# Designing an antibody against an AraC family transcriptional regulator

The target is an AraC family transcriptional regulator, or possibly one domain of it, from Candidatus Methanomassiliicoccus intestinalis. The site spans a short helix and its neighboring strand and loops. The binder is an antibody Fv, numbered sequentially along each chain.

Target sequence: MKELTDDEKYNAIVNRNKKYDGVFWFCAKASECYCMPSCKARTPMRQNIRYFDTQVEAQAAGYRPCKRCRPDKFISNPDKKWY

Starting design: VH: QVQLQQSGAELVKPGASVKLSCKASGYTYTSNLAYWVKQRPGQGLEWIGEIWADDGEANFNEKFKSKATLTVDKSSSTAYMQLSSLTSEDSAVYYCTRVSPPLYWGQGTLVTVSA VL: DIQMTQSPASLSVSVGETVTITCRASENINGSLAWYQQKQGKSPQLLVYAASKLMDGVPSRFSGSGSGTQYSLKINSLQSEDFGSYYCQHKRIGSGTFGGGTKLEIK

Predicted starting complex, target first:
């Protein structure tokens, strides 16, 4: 599995790229919640971002799921096209 | 996969200080948070405090604020906890955890404070 | 700080029975609740996070539930390897309160 660089993760957040939802999570240092990369909330300054490889990591650190992007409700089948 | 190796048991006198270590191996240090837990014999778990390896930010349970000091050496992937002014109330097993997938706990370090 | 009240403190049960352990928070914790198992002489191990999500490898006889201030860990059809101590924990930035623990013993 290819490991994402810090630049790749940051660019995914800035572009709100759904391709990376479920691949990594992030928070701002001062926030109480963690988000998926596609979250429409304001992008934190880069120096204030912390990254998580899993939701359990983010929760164990004490962050709660963002109510806007709802990582707690995320279904890891983003390419499913059935309507 | 991450392994957490804690330093060996300590037998110390009241009033002394001790510095415990917790070394992570087998994983790049990408998880930035470590925290420490106290367990006295036959008793439950108490959260002591936490430290972020990326910037050294530390937060403490108020009960331990003047007792414990946390540091991290990023180059060796080792977190440290110093306990000062030891009393018999400090005799316990001390666990470190590393917030990393999955959540890892060290094996614990027994500290015995005895005159 | 948030208080976590866990009950019962101990429980004597037989293999095959169903057990429920409860944890009450002093304020709404919005499902930010973990359950740990600690076997005698061992480090604690995470079983459940986010109130209801099982860690990989945890048997399906374990389940977590609850919301607001009230949370439960249920063990269906108890097995001999399930005896030990159980702890709930609420973790937030700057704190990580544990419940008082529940010792689960063979009857």
């Amino acid at each position: 599995m290819k490991e994402l660089t810090d630049d790749e993760k940051y660019n995914a957040i800035v572009n709100r790229n759904k391709k990376y939802d479920g691949v990594f999570w992030f928070c701002a240092k001062a926030s109480e919640c963690y988000c998926m990369p596609s979250c429409k909330a304001r992008t934190p300054m880069r120096q204030n971002i912390r990254y998580f490889d899993t939701q359990v990591e983010a929760q164990a650190a004490g962050y709660r799921p963002c109510k806007r992007c709802r990582p707690d409700k995320f279904i890891s089948n983003p390419d499913k096209k059935w309507y | 996969q991450v392994q957490l190796q804690q330093s060996g048991a300590e037998l110390v006198k009241p009033g002394a200080s001790v510095k415990l270590s917790c070394k992570a191996s087998g994983y790049t240090y990408t998880s930035n948070l470590a925290y420490w837990v106290k367990q006295r014999p036959g008793q439950g778990l108490e959260w002591i405090g936490e430290i972020w390896a990326d910037d050294g930010e530390a937060n403490f349970n108020e009960k331990f604020k003047s007792k414990a000091t946390l540091t991290v050496d990023k180059s060796s992937s080792t977190a440290y906890m110093q306990l000062s002014s030891l009393t018999s109330e400090d005799s316990a097993v001390y666990y470190c955890t590393r917030v990393s997938p999955p959540l890892y706990w060290g094996q614990g370090t027994l500290v015995t404070v005895s005159a | 700080d948030i208080q976590m009240t866990q009950s019962p403190a101990s429980l004597s049960v037989s293999v095959g029975e169903t057990v429920t352990i409860t944890c009450r928070a002093s304020e709404n914790i919005n499902g930010s609740l973990a359950w740990y198992q600690q076997k005698q002489g061992k480090s604690p191990q995470l079983l459940v996070y986010a109130a209801s999500k099982l860690m990989d490898g945890v048997p399906s006889r374990f389940s977590g539930s609850g919301s607001g201030t009230q949370y439960s860990l249920k063990i269906n059809s108890l097995q001999s390897e399930d005896f030990g101590s159980y702890y709930c924990q609420h973790k937030r930035i700057g704190s990580g309160t544990f419940g008082g623990g529940t010792k689960l013993e063979i009857k």

At the outset, the heavy chain meets the target's Lys29, the strand around Arg50 and the helix from Val56 to Ala61. The light chain covers that helix and the following loop. All structures here are modeled, so every binding effect is a prediction rather than a measurement.

## Heavy-chain Asp55 to Lys and Glu57 to Asp; light-chain Ser32 to Asn and Ile93 to Val

Q: What happens to binding with these substitutions?

A: Predicted binding gets weaker. Heavy-chain Asp55 forms salt bridges with target Lys29 and Arg50, and Lys loses them, placing positive charge near positive charge. That is the likeliest cost, though light-chain Val93 also loses target Gly62. Heavy-chain Asp57 keeps its bridge to Arg50, and light-chain position 32 stays peripheral.

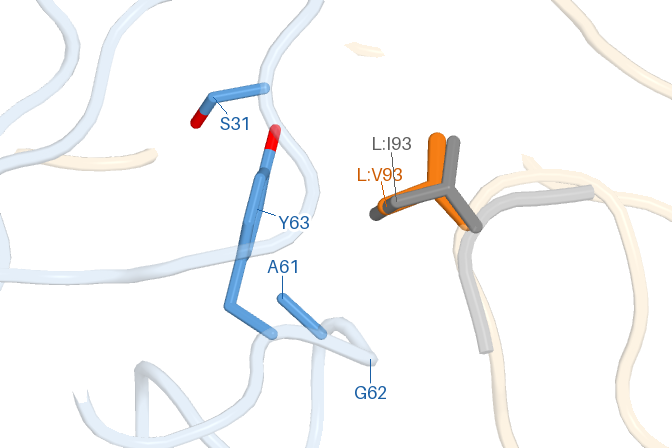
Light-chain Ile93 to Val near target Gly62 and Tyr63, with the old side chain gray, the new one orange and target residues blue. Throughout, dashed lines are the polar contacts of just the one model drawn; the text counts only contacts that most of the models share.

## Heavy-chain Glu57 to Gln and Pro101 to Tyr

Q: How does this pair change affinity?

A: It probably raises it, making this the current lead. Gln57 gives up a salt bridge to target Arg50. In CDR-H3, however, Tyr101 keeps proline's contacts with target Thr54 and Glu57, reaches Val56 and adds a backbone hydrogen bond to Glu57. Unlike proline, tyrosine has a backbone NH to donate, which may help.

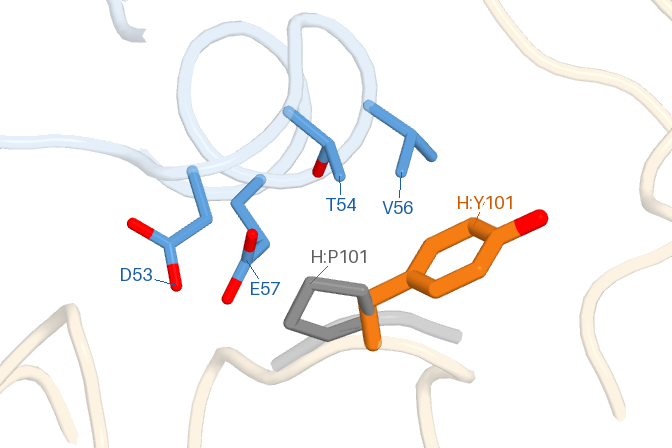
Heavy-chain Pro101 to Tyr beside target Thr54, Val56 and Glu57.

## Heavy-chain Trp52 to Tyr and Asp54 to Tyr; light-chain Tyr49 to Asn and Arg92 to Val

Q: Does this variant at least match the current lead?

A: No, it is predicted to fall far short, with no reliable docking. In the lead, heavy-chain Trp52 rests against target Arg50, Ala61 and Tyr63, Asp54 pairs with Arg50, and light-chain Tyr49 covers Val56 and Gln59. With so much disturbed, no single substitution can be blamed.

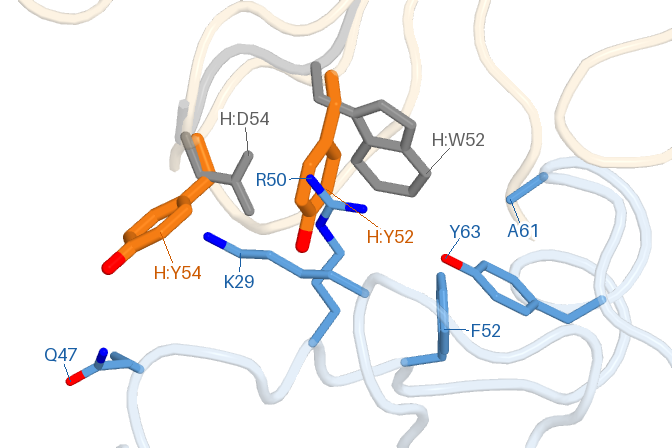
Heavy-chain Trp52 to Tyr and Asp54 to Tyr, overlaid on the earlier pose near target Arg50 and Tyr63.

## Heavy-chain Thr30 to Ile and Trp52 to Thr

Q: Is this variant predicted to strengthen or weaken binding?

A: To weaken it greatly, again without a dependable pose. Thr30 only grazes the target, so suspicion falls on position 52, where a small threonine cannot supply tryptophan's broad face.

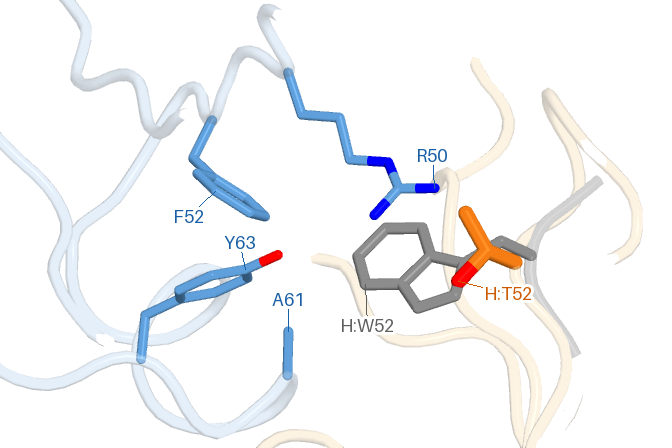
Heavy-chain Trp52 to Thr, overlaid on the earlier pose near target Arg50, Ala61 and Tyr63.

## Heavy-chain Ser31 to Asp and Tyr101 to Gly

Q: Where does this variant stand relative to the current lead?

A: About level in predicted binding, so the lead stays. Gly101 loses the ring's packing but makes backbone hydrogen bonds to target Thr54 and Glu57, suggesting that the ring is dispensable. Asp31 finds no stable partner.

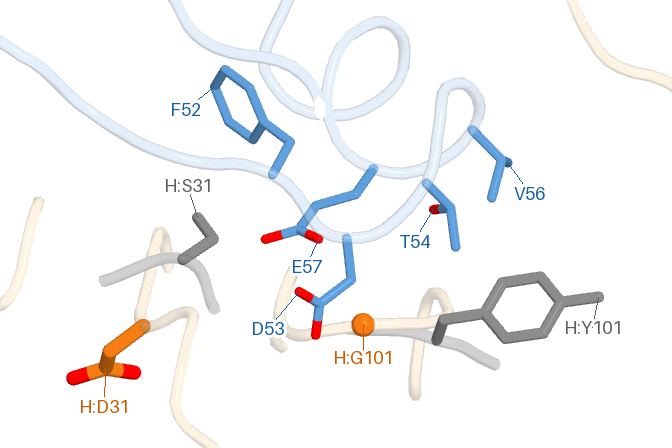
Heavy-chain Tyr101 to Gly and Ser31 to Asp near target Phe52, Thr54 and Glu57.

## Light-chain Tyr49 to Leu and Lys91 to His

Q: What happens to binding if we go with this pair?

A: It weakens in the prediction. Leu49 keeps target Val56 and Gln59 and adds Ala60. The likelier problem is in CDR-L3, where Lys91 lies along target Ala61 and Gly62 and hydrogen-bonds to the Ala61 backbone. The shorter histidine only brushes them.

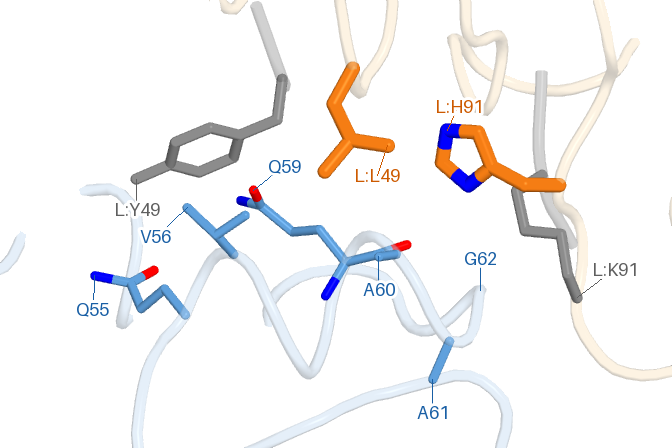
Light-chain Lys91 to His and Tyr49 to Leu near target Val56, Gln59, Ala61 and Gly62.

## Heavy-chain Val99 to Ile and Tyr101 to Met; light-chain Tyr49 to Gly and Ala50 to Gly

Q: How do these substitutions change affinity?

A: They probably lower it. Met101 and both glycines make no lasting contact, while Ile99 trades target Glu57 for Ala61. Light-chain Arg92 also approaches the like-charged target Arg64. Thinner coverage of the helix plausibly contributes.

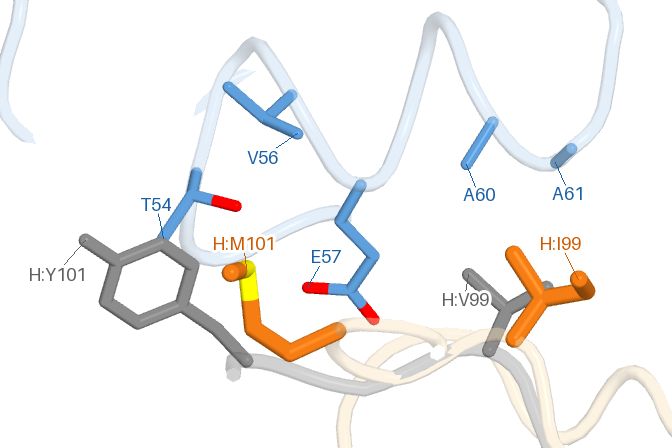
Heavy-chain Val99 to Ile and Tyr101 to Met beside target Val56, Glu57, Ala60 and Ala61.

## Heavy-chain Trp52 to Glu; light-chain Tyr49 to Phe

Q: Is this variant at least as good as the current lead?

A: No, it falls far short in the prediction, and its placement is uncertain. Phe49 removes only a hydroxyl, so losing Trp52 is the likelier cause. Glutamate might suit target Arg50, but cannot replace an aromatic surface against Tyr63.

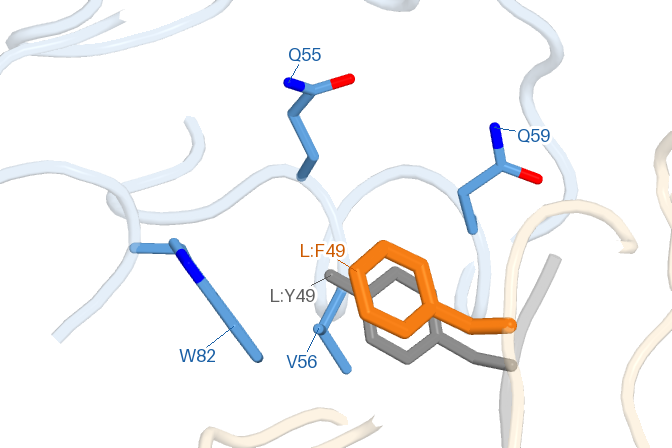
Light-chain Tyr49 to Phe near target Val56, Gln59 and Trp82.

## Heavy-chain Thr28 to Ile; light-chain Met55 to Leu

Q: Is this pair predicted to strengthen or weaken binding?

A: Neither, and the lead is unchanged. Heavy-chain position 28 has no steady contact either way. Leu55 sits more loosely on target Val56 than methionine does, apparently at little cost.

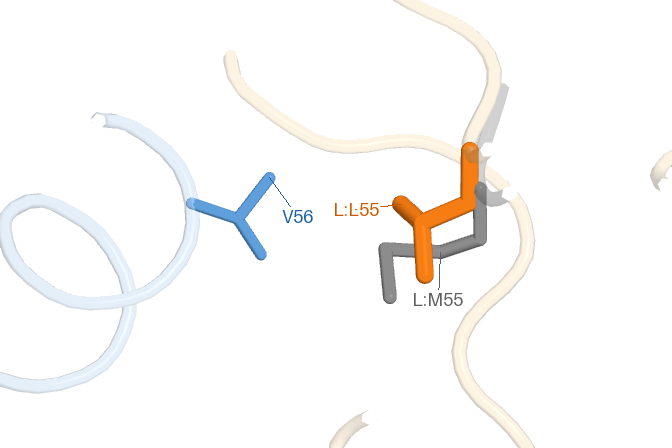
Light-chain Met55 to Leu beside target Val56.

## Heavy-chain Leu33 to Ala, Tyr35 to Asp and Val99 to Leu

Q: Where does this variant stand against the current lead?

A: Far behind in predicted binding, with no trustworthy pose. In the lead, Leu33 meets target Ala61, Val99 meets Glu57 and Ala60, and Tyr35 skims Ala60. Reshaping this largely nonpolar patch and adding a charge probably spoils its fit.

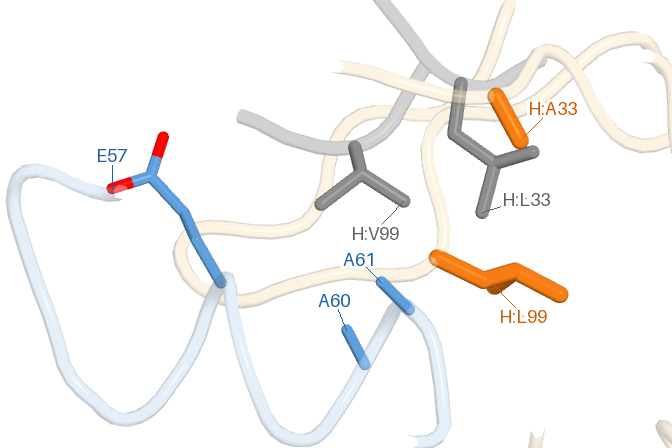
Heavy-chain Val99 to Leu and Leu33 to Ala, overlaid on the earlier pose near target Glu57, Ala60 and Ala61.

## Heavy-chain Thr30 to Ser and Tyr101 to Ser

Q: What happens to binding with two serines?

A: Predicted binding is roughly unchanged, so the lead stays. Ser30 loses only glancing contacts. Ser101 retains just target Thr54, while heavy-chain Val99 picks up Ala61. Position 101 again seems to tolerate a small residue.

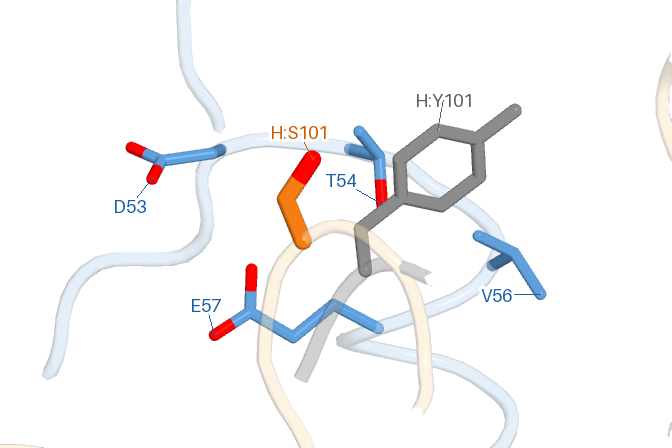
Heavy-chain Tyr101 to Ser near target Thr54, Val56 and Glu57.

## Heavy-chain Ser31 to Asn; light-chain Arg92 to Lys

Q: How does this pair change affinity?

A: It probably raises it, and both substitutions carry forward. Where Ser31 only grazes target Phe52, Asn31 lies against Arg50 and hydrogen-bonds to the Tyr51 backbone. An amide suits an exposed strand edge, which may explain the gain. Heavy-chain Trp52 also picks up Phe52, while Lys92 remains marginal.

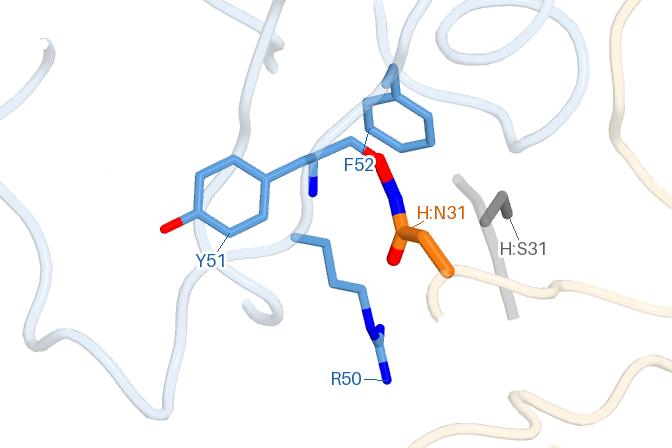
Heavy-chain Ser31 to Asn beside target Arg50, Tyr51 and Phe52.

## Heavy-chain Tyr29 to Ser, Asn31 to His and Ala58 to Thr; light-chain Asn30 to Tyr

Q: Does this variant at least match the current lead?

A: Yes, it is predicted to surpass it and becomes the lead. Light-chain Tyr30 makes a new contact with target Arg64, a natural partner for an aromatic ring, and heavy-chain Leu103 reaches Val56. These may outweigh His31 losing the Tyr51 hydrogen bond while keeping Arg50. Ser29 and Thr58 make no steady contact.

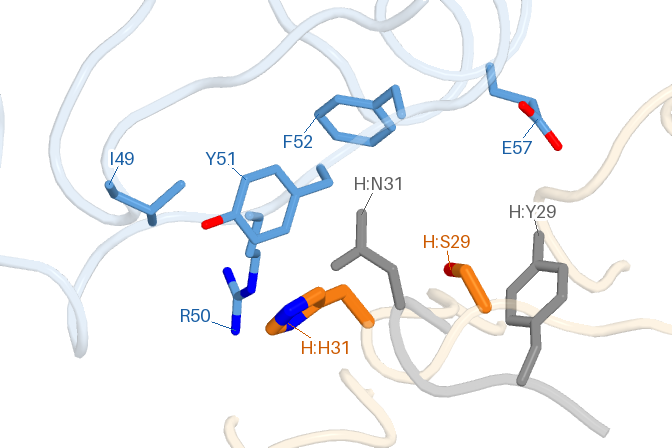
Heavy-chain Asn31 to His and Tyr29 to Ser near target Arg50, Tyr51 and Glu57.

## Heavy-chain Tyr27 to Phe, Asp54 to Gln and Val99 to Ile

Q: Is this trio predicted to strengthen or weaken binding?

A: To weaken it sharply. Gln54 still hydrogen-bonds to target Arg50, but the charge pairing is gone. Phe27 lacks the hydroxyl for a hydrogen bond to target Asp53. Ile99 gains Ala61 as heavy-chain Trp52 loses it. The salt bridge is a plausible cost, though not an isolated one.

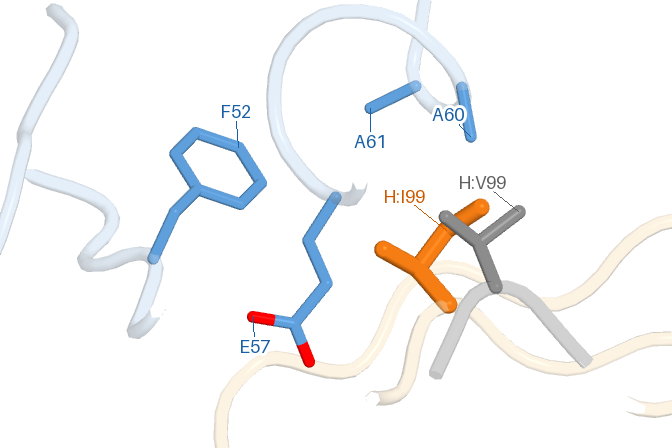
Heavy-chain Val99 to Ile near target Glu57, Ala60 and Ala61.

## Heavy-chain Leu33 to Asp and Ser100 to Arg; light-chain Tyr49 to Thr

Q: Where does this variant stand relative to the current lead?

A: Far behind in the prediction. Asp33 forms a salt bridge with target Arg50, Arg100 another with Asp53, and Thr49 hydrogen-bonds to Gln59. But Leu33's packing on Ala61 disappears, heavy-chain Trp52 leaves Ala61 and Tyr63, and heavy-chain Asp55 loses Arg50. The new polar pairs seem to displace better contacts.

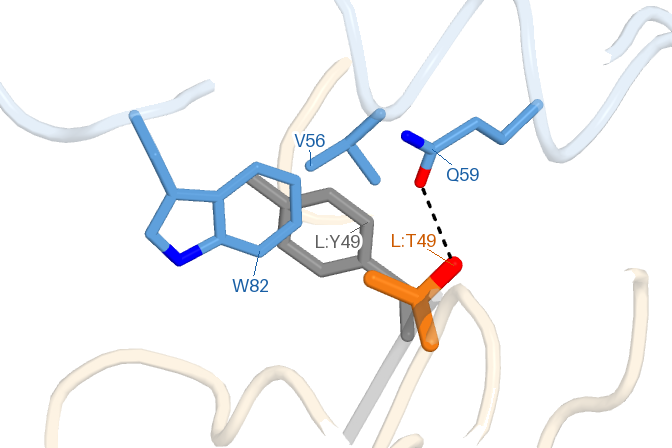
Light-chain Tyr49 to Thr near target Val56, Gln59 and Trp82.

## Heavy-chain Ser29 to Tyr and Asp55 to Ser

Q: What happens to binding if we go with this pair?

A: Predicted binding gets much weaker. Position 29 has no steady contact either way, whereas neutral Ser55 forfeits the salt bridges to target Lys29 and Arg50, the likely cause. Heavy-chain Tyr101 also loses its backbone hydrogen bond.

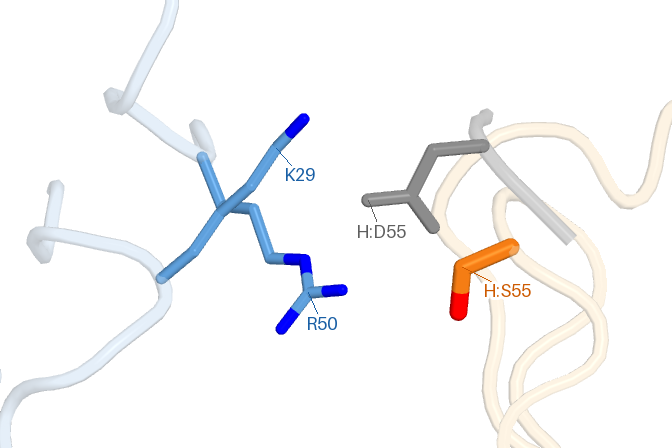
Heavy-chain Asp55 to Ser near target Lys29 and Arg50.

## Heavy-chain Tyr27 to Val; light-chain Tyr49 to Gln and Lys53 to His

Q: How do these substitutions change affinity?

A: They probably raise it, giving a new lead. Light-chain Lys53 hardly engages the target, but His53 lays its ring against Trp82 and Tyr83, plausibly a useful extension of the interface. Gln49 keeps target Gln59 and releases Val56. Val27 loses the hydrogen bond to target Asp53, but heavy-chain Thr30 now makes one and also contacts Tyr51.

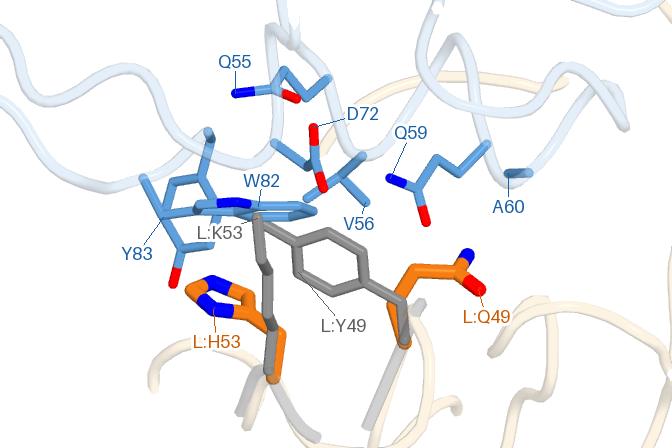
Light-chain Tyr49 to Gln and Lys53 to His near target Gln59, Trp82 and Tyr83.

## Heavy-chain His31 to Lys and Trp52 to Tyr

Q: Is this variant at least as good as the current lead?

A: No, it is predicted to fall far short. In this lead His31 hydrogen-bonds to target Glu57, while Lys31 finds no partner. The smaller Tyr52 keeps Arg50 but loses Tyr63, and heavy-chain Thr30 loses its contacts too. Even an aromatic replacement appears insufficient at position 52.

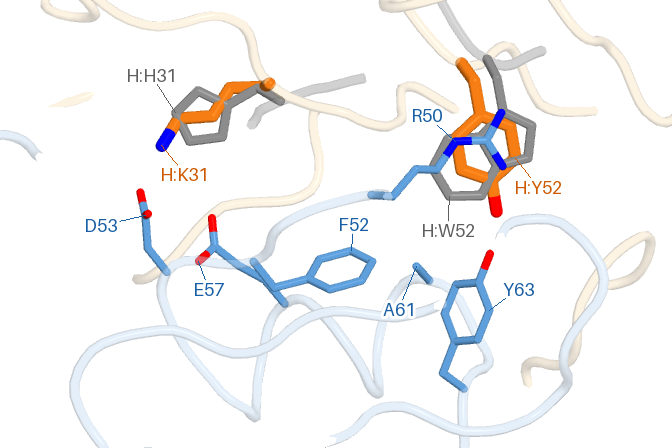
Heavy-chain Trp52 to Tyr and His31 to Lys near target Arg50, Glu57 and Tyr63.

## The final design

The best design is the lead that introduces light-chain His53. It is predicted to bind far better than the start, with a confidently modeled interface. It carries heavy-chain Val27, Ser29, His31, Gln57, Thr58 and Tyr101, and light-chain Tyr30, Gln49, His53 and Lys92.

Final sequence: VH: QVQLQQSGAELVKPGASVKLSCKASGVTSTHNLAYWVKQRPGQGLEWIGEIWADDGQTNFNEKFKSKATLTVDKSSSTAYMQLSSLTSEDSAVYYCTRVSYPLYWGQGTLVTVSA VL: DIQMTQSPASLSVSVGETVTITCRASENIYGSLAWYQQKQGKSPQLLVQAASHLMDGVPSRFSGSGSGTQYSLKINSLQSEDFGSYYCQHKKIGSGTFGGGTKLEIK

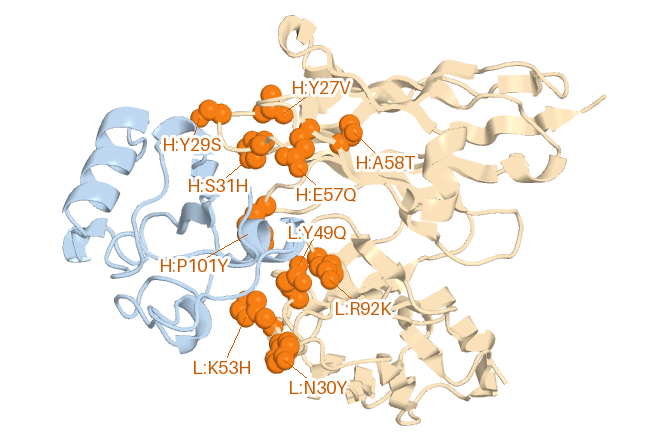
The final complex, with the target pale blue, the binder pale orange and side chains that differ from the start as orange spheres.

## What this target wants

Substitutions always come in groups here, so preferences at single positions are inferences. The predictions most consistently favor heavy-chain Trp52 against target Arg50 and Tyr63, with acidic heavy-chain Asp54 and Asp55 facing the basic patch of Arg50 and Lys29.

Along the helix and following loop, they favor nonpolar heavy-chain Leu33 and Val99, and a long light-chain Lys91 that reaches the Ala61 backbone. At the edges, they favor heavy-chain Thr30 hydrogen-bonding to target Asp53, Asn or His at heavy-chain 31, and a ring at light-chain 53 against Trp82 and Tyr83. Heavy-chain 101 accepts Tyr, Gly or Ser.

The predictions argue against replacing Trp52, neutralizing or reversing the charges at heavy-chain 54 and 55, and trading nonpolar packing on the helix for extra salt bridges.